Client: How can a minibinder cover a helical surface where leucines and isoleucines lie among lysines and acidic residues? My target is a GatB/YqeY domain-containing protein from Dyadobacter.

Target sequence: MKAEKLQRVDEIVTALNRKLKIDAETQQTRKLEKEIRKIAKNLINDVSKVEENKIKKELKLLDEELKRQKREMRIAAATRILTGKMPLLR

Starting binder: MSDEDRRKRRKRRILRKLYIIIRKLIRRSDGDGDSYIQFFLEAVEAIAQGELFLPEELKELAKSLGIPGAVDVIDENYDEFEEVYEDS

Here is the predicted structure of the unmutated complex.
Amino acid sequence: MKAEKLQRVDEIVTALNRKLKIDAETQQTRKLEKEIRKIAKNLINDVSKVEENKIKKELKLLDEELKRQKREMRIAAATRILTGKMPLLR
Amino acid sequence: MSDEDRRKRRKRRILRKLYIIIRKLIRRSDGDGDSYIQFFLEAVEAIAQGELFLPEELKELAKSLGIPGAVDVIDENYDEFEEVYEDS
Repeated sequence: MKAEKLQRVDEIVTALNRKLKIDAETQQTRKLEKEIRKIAKNLINDVSKVEENKIKKELKLLDEELKRQKREMRIAAATRILTGKMPLLR
Repeated sequence: MSDEDRRKRRKRRILRKLYIIIRKLIRRSDGDGDSYIQFFLEAVEAIAQGELFLPEELKELAKSLGIPGAVDVIDENYDEFEEVYEDS
């Protein structure tokens, strides 16, 4: 999990360095590189929260569907008892 | 101060301002995470190359990537975006 996030951060940093055409080492280059890494880290954290919330929503919907199916099974069983005649054989 | 150093300071400012907008997009929409990343990377490239005339071109980019609600967020932050370009 942390390793996956770090890989995504490194990919964004590499892409930003390429798109911004960062070259010779100066104080302003170092400040720009530091800002790039900070922003890449923050962006991955924000996106990861969205992905986590999407998964949580999917799990909640599955849980609600399972509860609905169980409720339907209980109603069907109760209906059989109420509409079926009690057998006297036992 | 050299022109190169001035350009690098502008790039840092642009990165910060764009990130603020993308964070608002992420918080308000049900878009795909990779779409936000791609939007940010393409917007940075276009601004760095002097090709993007914000905010209308940024809205078109967001539409092409299918980011819901992006037009509204960009409109709400229009003044902040203009400040980025006034310094260029």

Consultant: It has to bury the oily side chains without leaving nearby charges short of water or a partner. All the structures and binding changes here are a model's predictions, not experimental observations.

Client: What does F40Q+L41E do in the binder's second helix?

Consultant: It is predicted to be strongly deleterious. Binder Phe40 normally rests against target Leu16, Ile39 and Leu43, and binder Leu41 against target Ala15, Leu16 and Lys19. The mutant cannot be placed reliably on the target. Burying polar groups on this patch is probably costly, though neither change is tested alone.

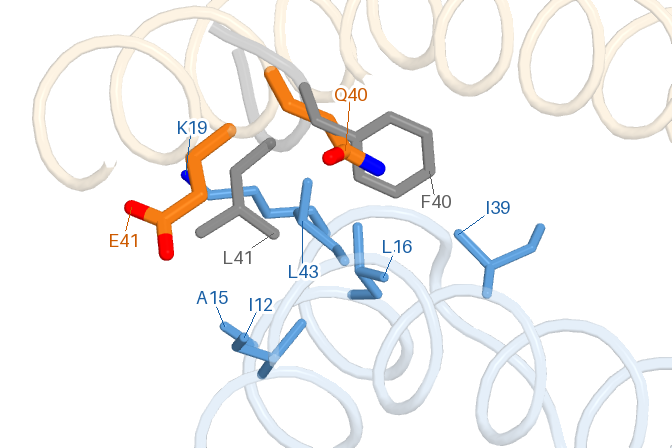
F40Q+L41E near target Leu16, Lys19, Ile39 and Leu43, with old side chains gray, new ones orange and target residues blue. Each close-up shows one of several predicted models, with close polar atoms joined by dashes; the discussion ignores those that don't recur across predictions.

Client: And I22T, in the first helix?

Consultant: Predicted affinity is higher, so this becomes the parent sequence for the next mutant. Isoleucine and the smaller, more polar threonine both only graze target Leu43, which explains little. Elsewhere, binder Asp32 gains a salt bridge to target Lys54, which may contribute.

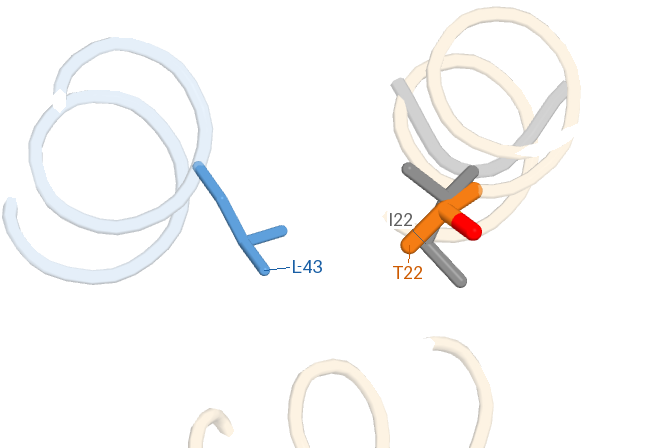
I22T beside target Leu43.

Client: What about G31Y+I37Y, in the connecting loop and second helix?

Consultant: The pair is predicted to destabilize the complex. Binder Tyr37 keeps the isoleucine's contacts with target Ile12, Leu43 and Val47, adding Arg8 and Ile44. However, the binder's loop loses both links to target Lys54: Gly31's backbone hydrogen bond and Asp32's salt bridge. Extra packing may not repay that loss.

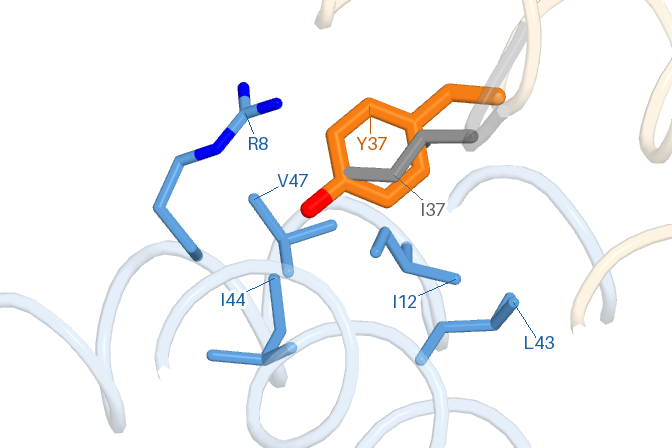
I37Y with target Arg8, Ile12, Leu43, Ile44 and Val47.

Client: How does R12E+Y19W fare in the first helix?

Consultant: It is predicted to be beneficial, and both changes join the parent sequence. Binder Arg12 packs against target Lys31, Leu32 and Glu35, putting its positive charge near the lysine's. Glutamate removes that repulsion while making little contact. Binder Trp19 gives up the tyrosine's hydrogen bond to target Asp46 but lays a broader ring on the same Ile39, Asn42 and Leu43. Either change could account for the gain.

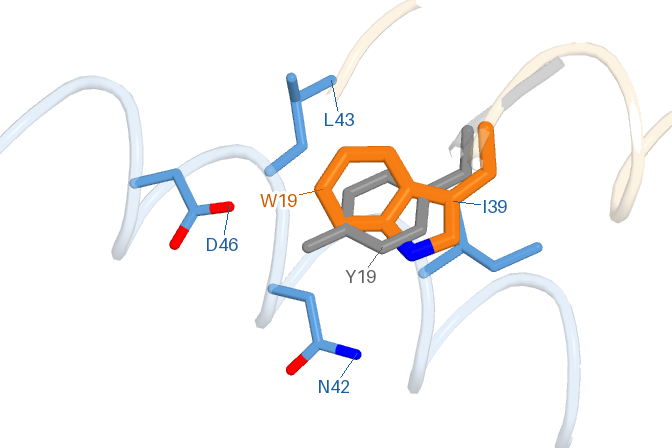
Y19W with target Ile39, Asn42, Leu43 and Asp46.

Client: What happens with E12G+D30E?

Consultant: Predicted affinity is lower. In the binder's loop, Asp30's backbone hydrogen bond to target Lys54 gives way to a salt bridge from Glu30 to target Lys57. Binder Gly12 makes only slight contact, as the glutamate does. The exchange may be a poor one, or the flexible glycine may weaken the helix.

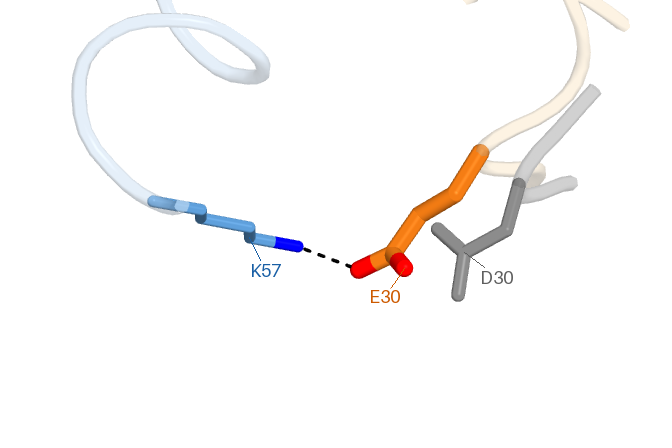
D30E beside target Lys57.

Client: And E12D+F40L, one change in each helix?

Consultant: This mutant is predicted to destabilize the complex severely. Binder Asp12 packs against target Leu32, but binder Leu40 only brushes target Leu43, where phenylalanine spans Leu16, Ile39 and Leu43. Binder Lys11 also stops packing against target Leu20. Leucine is probably too small to fill the ring's place, although aspartate's poor helix propensity could contribute.

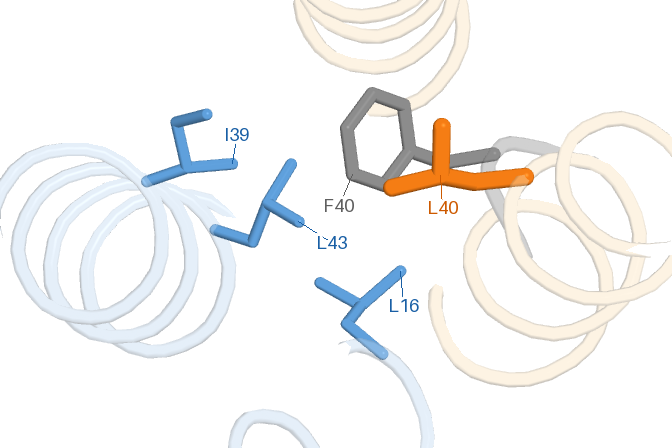
F40L with target Leu16, Ile39 and Leu43.

Client: What is the prediction for G33L+E45Q, both in the second helix?

Consultant: Predicted affinity is much lower. Binder Leu33 presses against target Val47, Val50 and Glu51, where glycine makes little contact. Meanwhile, binder Gly31 loses its hydrogen bond to target Lys54, and binder Ile37 leaves target Val47, suggesting that the bulk displaces its neighbors. Binder Gln45 also reduces the salt bridge with target Lys19 to a hydrogen bond, so the cost may be shared.

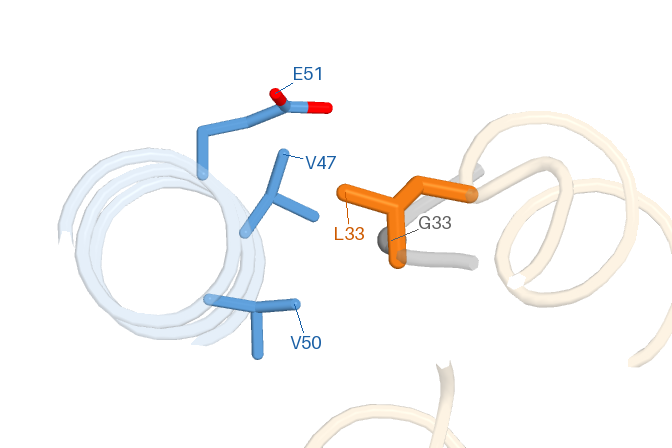
G33L with target Val47, Val50 and Glu51.

Client: How about D5T+D32Y?

Consultant: Together they are predicted to be deleterious. Binder Asp5, early in the first helix, hydrogen-bonds to target Gln28, which threonine scarcely reaches. In the binder's loop, Tyr32 skims target Glu51 and Lys54 and lacks the charge for Asp32's salt bridge. Polar links thus disappear with little packing in return.

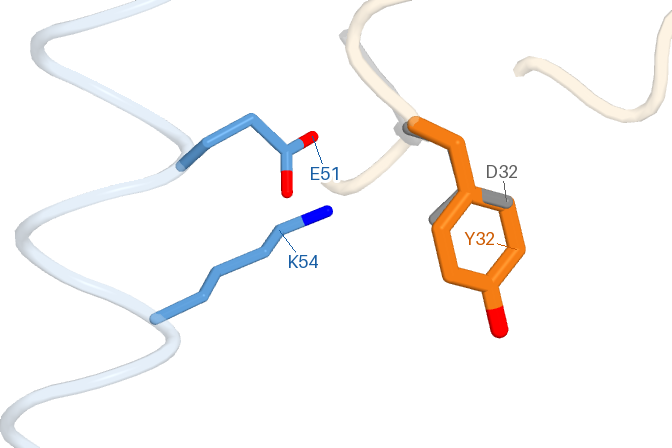
D32Y with target Glu51 and Lys54.

Client: What does I37L do?

Consultant: It is predicted to destabilize the complex, so isoleucine stays. Leucine keeps target Leu43 and Val47 but trades Ile12 for Ile44, while binder Tyr36 gains contact with target Val50. Since the two side chains are equal in size and similarly hydrophobic, the position of the branch probably matters.

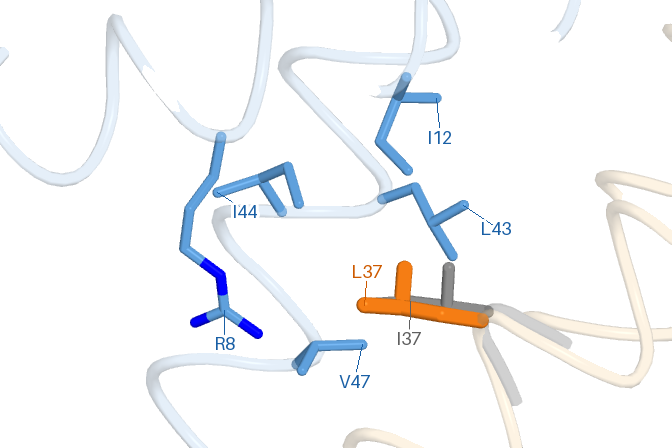
I37L with target Arg8, Ile12, Leu43, Ile44 and Val47.

Client: And G33P, at the start of the second helix?

Consultant: That change is predicted to be highly deleterious. Proline packs against target Val47, but binder Gly31 loses its hydrogen bond to target Lys54, and binder Ile37 loses target Leu43. New first-helix contacts evidently do not compensate. As with leucine here, the neighbors are disturbed, suggesting that glycine's small size or flexibility lets the loop settle.

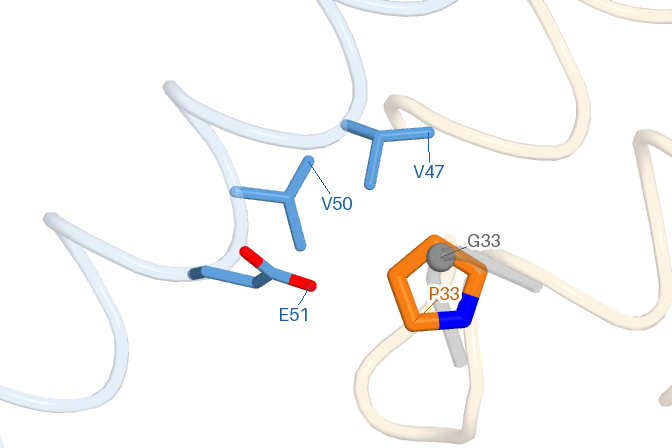
G33P with target Val47, Val50 and Glu51.

Client: What comes of L15F+E45D?

Consultant: The pair is predicted to be neutral, and the parent sequence stands. In the first helix, binder Phe15 adds target Leu16 to the leucine's contacts with Leu20, Ile36 and Ile39, but binder Lys11 loses its packing and hydrogen bond with target Leu20. These effects may cancel. Binder Asp45 preserves the salt bridge to target Lys19.

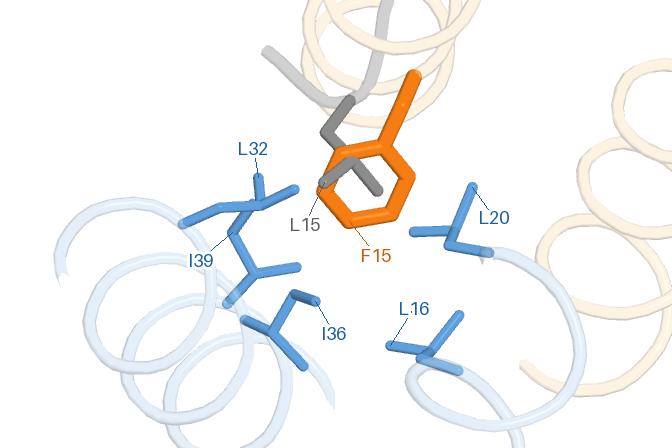
L15F with target Leu16, Leu20, Leu32, Ile36 and Ile39.

Client: And L15F+E45V?

Consultant: Predicted affinity is far lower, and no dependable bound arrangement emerges. This mutant differs from the previous one only at binder position 45, so the drop traces to valine replacing aspartate, at least alongside Phe15. Valine cannot form a salt bridge with target Lys19, which suggests that an acid matters there.

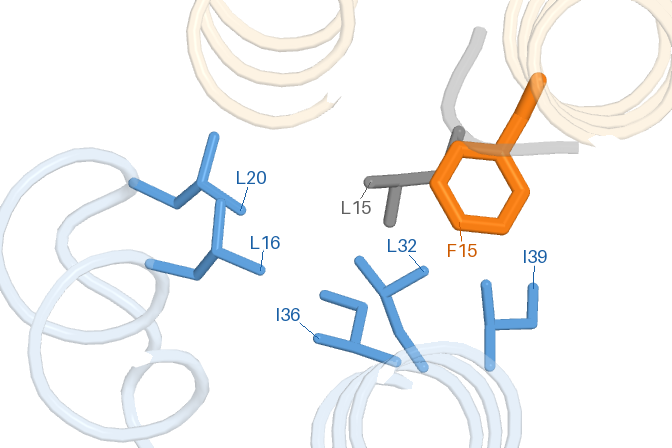
L15F, from L15F+E45V, with target Leu16, Leu20, Leu32, Ile36 and Ile39.

Client: How does E12R+D32E compare with the parent sequence?

Consultant: It is predicted to be deleterious. Binder Arg12 hydrogen-bonds to target Gln28, pairs with Glu35 and packs against Lys31 and Leu32, while binder Glu32 keeps the salt bridge to target Lys54. These contacts do not explain the decline. Positive charge returning near target Lys31 could be responsible, as could the longer acid in the loop.

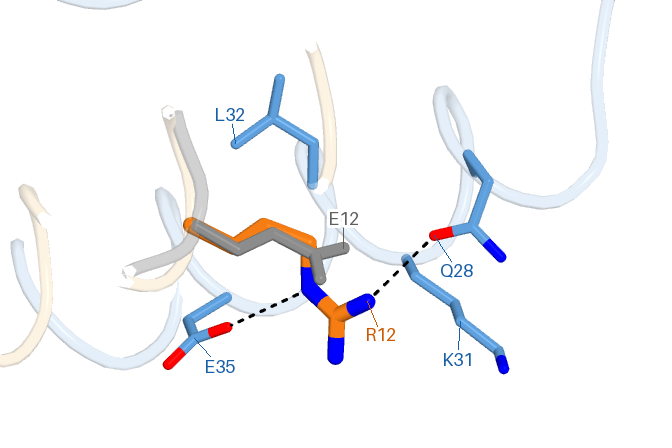
E12R with target Gln28, Lys31, Leu32 and Glu35.

Client: What about K8N+D34Q, one in each helix?

Consultant: This mutant is predicted to stabilize the complex and becomes the parent sequence. Binder Lys8 packs against target Gln28 and Leu32; asparagine keeps Leu32 and hydrogen-bonds to Gln28's backbone. Binder Asp34 pairs with target Arg8 but sits near the like-charged Glu51, and glutamine sheds both attraction and repulsion. The new bond, the charge removal or both may help.

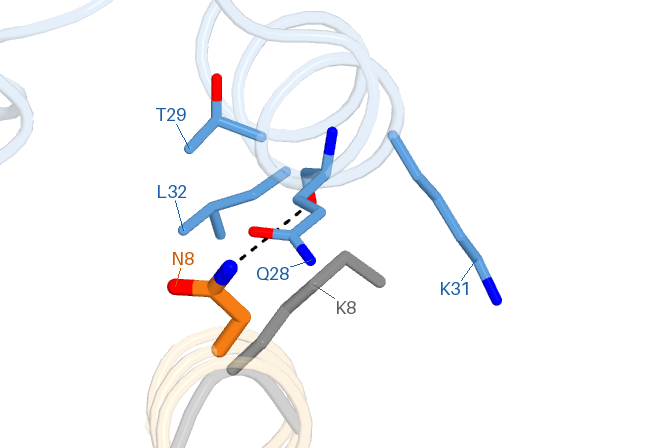
K8N with target Gln28, Thr29, Lys31 and Leu32.

Client: What does D5Q do?

Consultant: Predicted affinity is essentially unchanged, so it is not adopted. In this parent sequence, binder Asp5 only grazes target Gln28, and glutamine finds no lasting contact. The position seems peripheral.

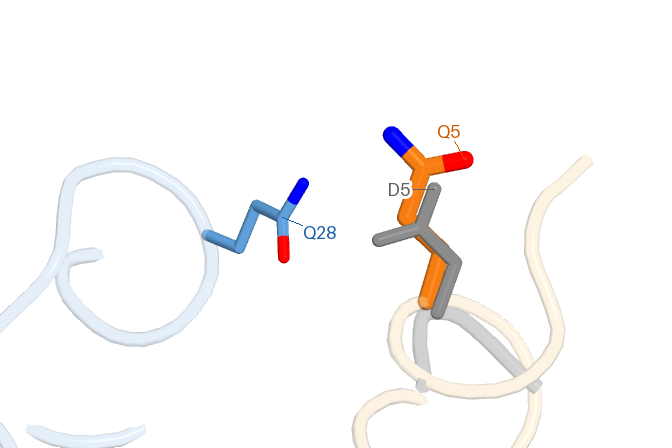
D5Q near target Gln28.

Client: And E12N+R23Q, both in the first helix?

Consultant: They are predicted to be neutral, leaving the parent sequence as it is. Binder Asn12 packs against target Leu32 just as glutamate does, and binder Gln23, like arginine, hardly meets target Asp46. Neither charge appears essential, unless the effects offset each other.

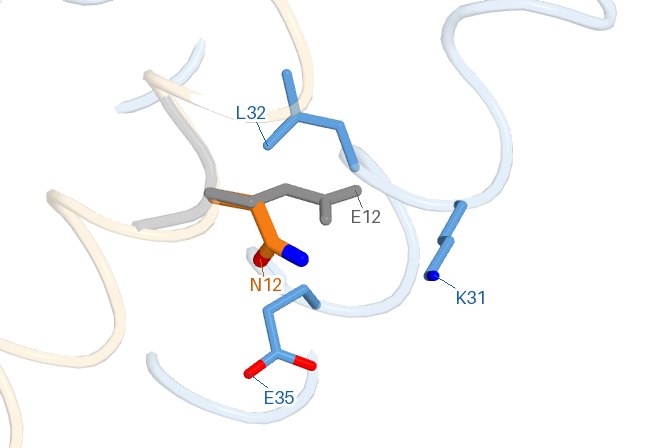
E12N with target Lys31, Leu32 and Glu35.

Client: How does E4S+Y36N fare?

Consultant: It is predicted to destabilize the complex greatly. Binder Glu4 packs against target Gln28, and binder Tyr36 lightly touches target Val47 and Val50; neither replacement keeps a steady contact. The binder also loses Asn8's hydrogen bond, Glu12's packing and Asp32's salt bridge. Such scattered losses suggest that the whole binder shifts, though which change causes this is unclear.

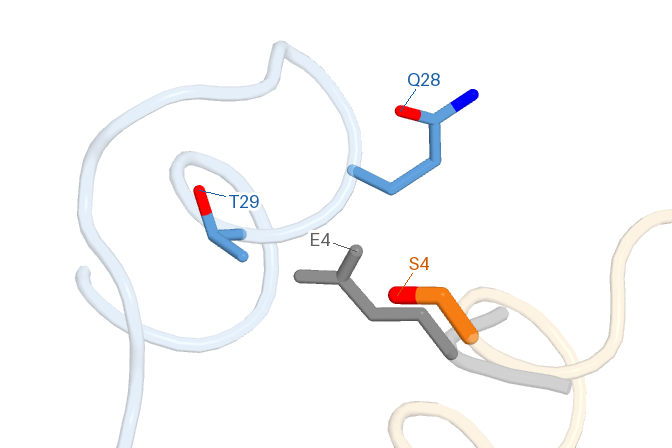
E4S near target Gln28 and Thr29.

Client: Which design comes out best overall?

Consultant: The one carrying K8N+R12E+Y19W+I22T+D34Q. Its predicted affinity is much higher than the starting binder's, and its interface is modelled with confidence.

Final binder: MSDEDRRNRRKERILRKLWIITRKLIRRSDGDGQSYIQFFLEAVEAIAQGELFLPEELKELAKSLGIPGAVDVIDENYDEFEEVYEDS

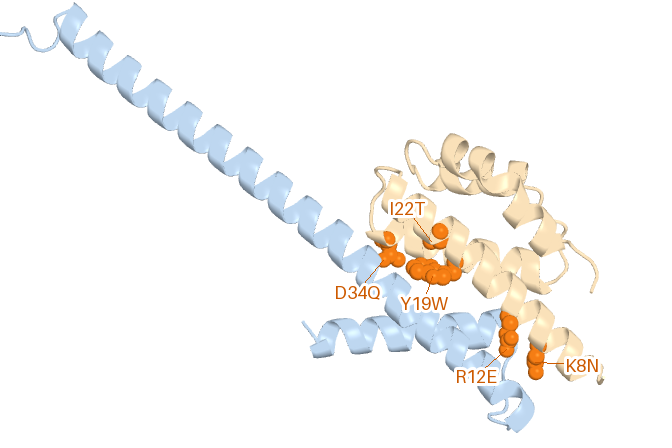
The final complex, with the target pale blue, the binder pale orange and side chains that differ from the start as orange spheres.

Client: So what does this target want from a binder?

Consultant: The predictions favor a well-fitted hydrophobic core over target Leu16, Leu20, Ile39, Leu43 and Val47. The binder supplies it with aromatic Phe40 and Trp19 and aliphatic Ile37, Leu41, Val44 and Leu15, although phenylalanine seems tolerated at 15.

Around that core, they favor an acid at binder position 45 for target Lys19, and a loop holding target Lys54 through Gly31's backbone and Asp32, with glycine kept at 33. Binder Asn8 and Lys11 hydrogen-bond to the target's backbone, and binder Glu4 and Tyr36 are best kept together. Threonine is preferred over isoleucine at binder position 22, while glutamate or asparagine at 12 and glutamine at 34 appear suitable, on evidence from paired changes.

The predictions argue against making the core polar, shrinking binder Phe40, reshaping binder Ile37, crowding the loop or placing like charges near each other across the interface. They give little reason to add a contact if it costs an existing anchor.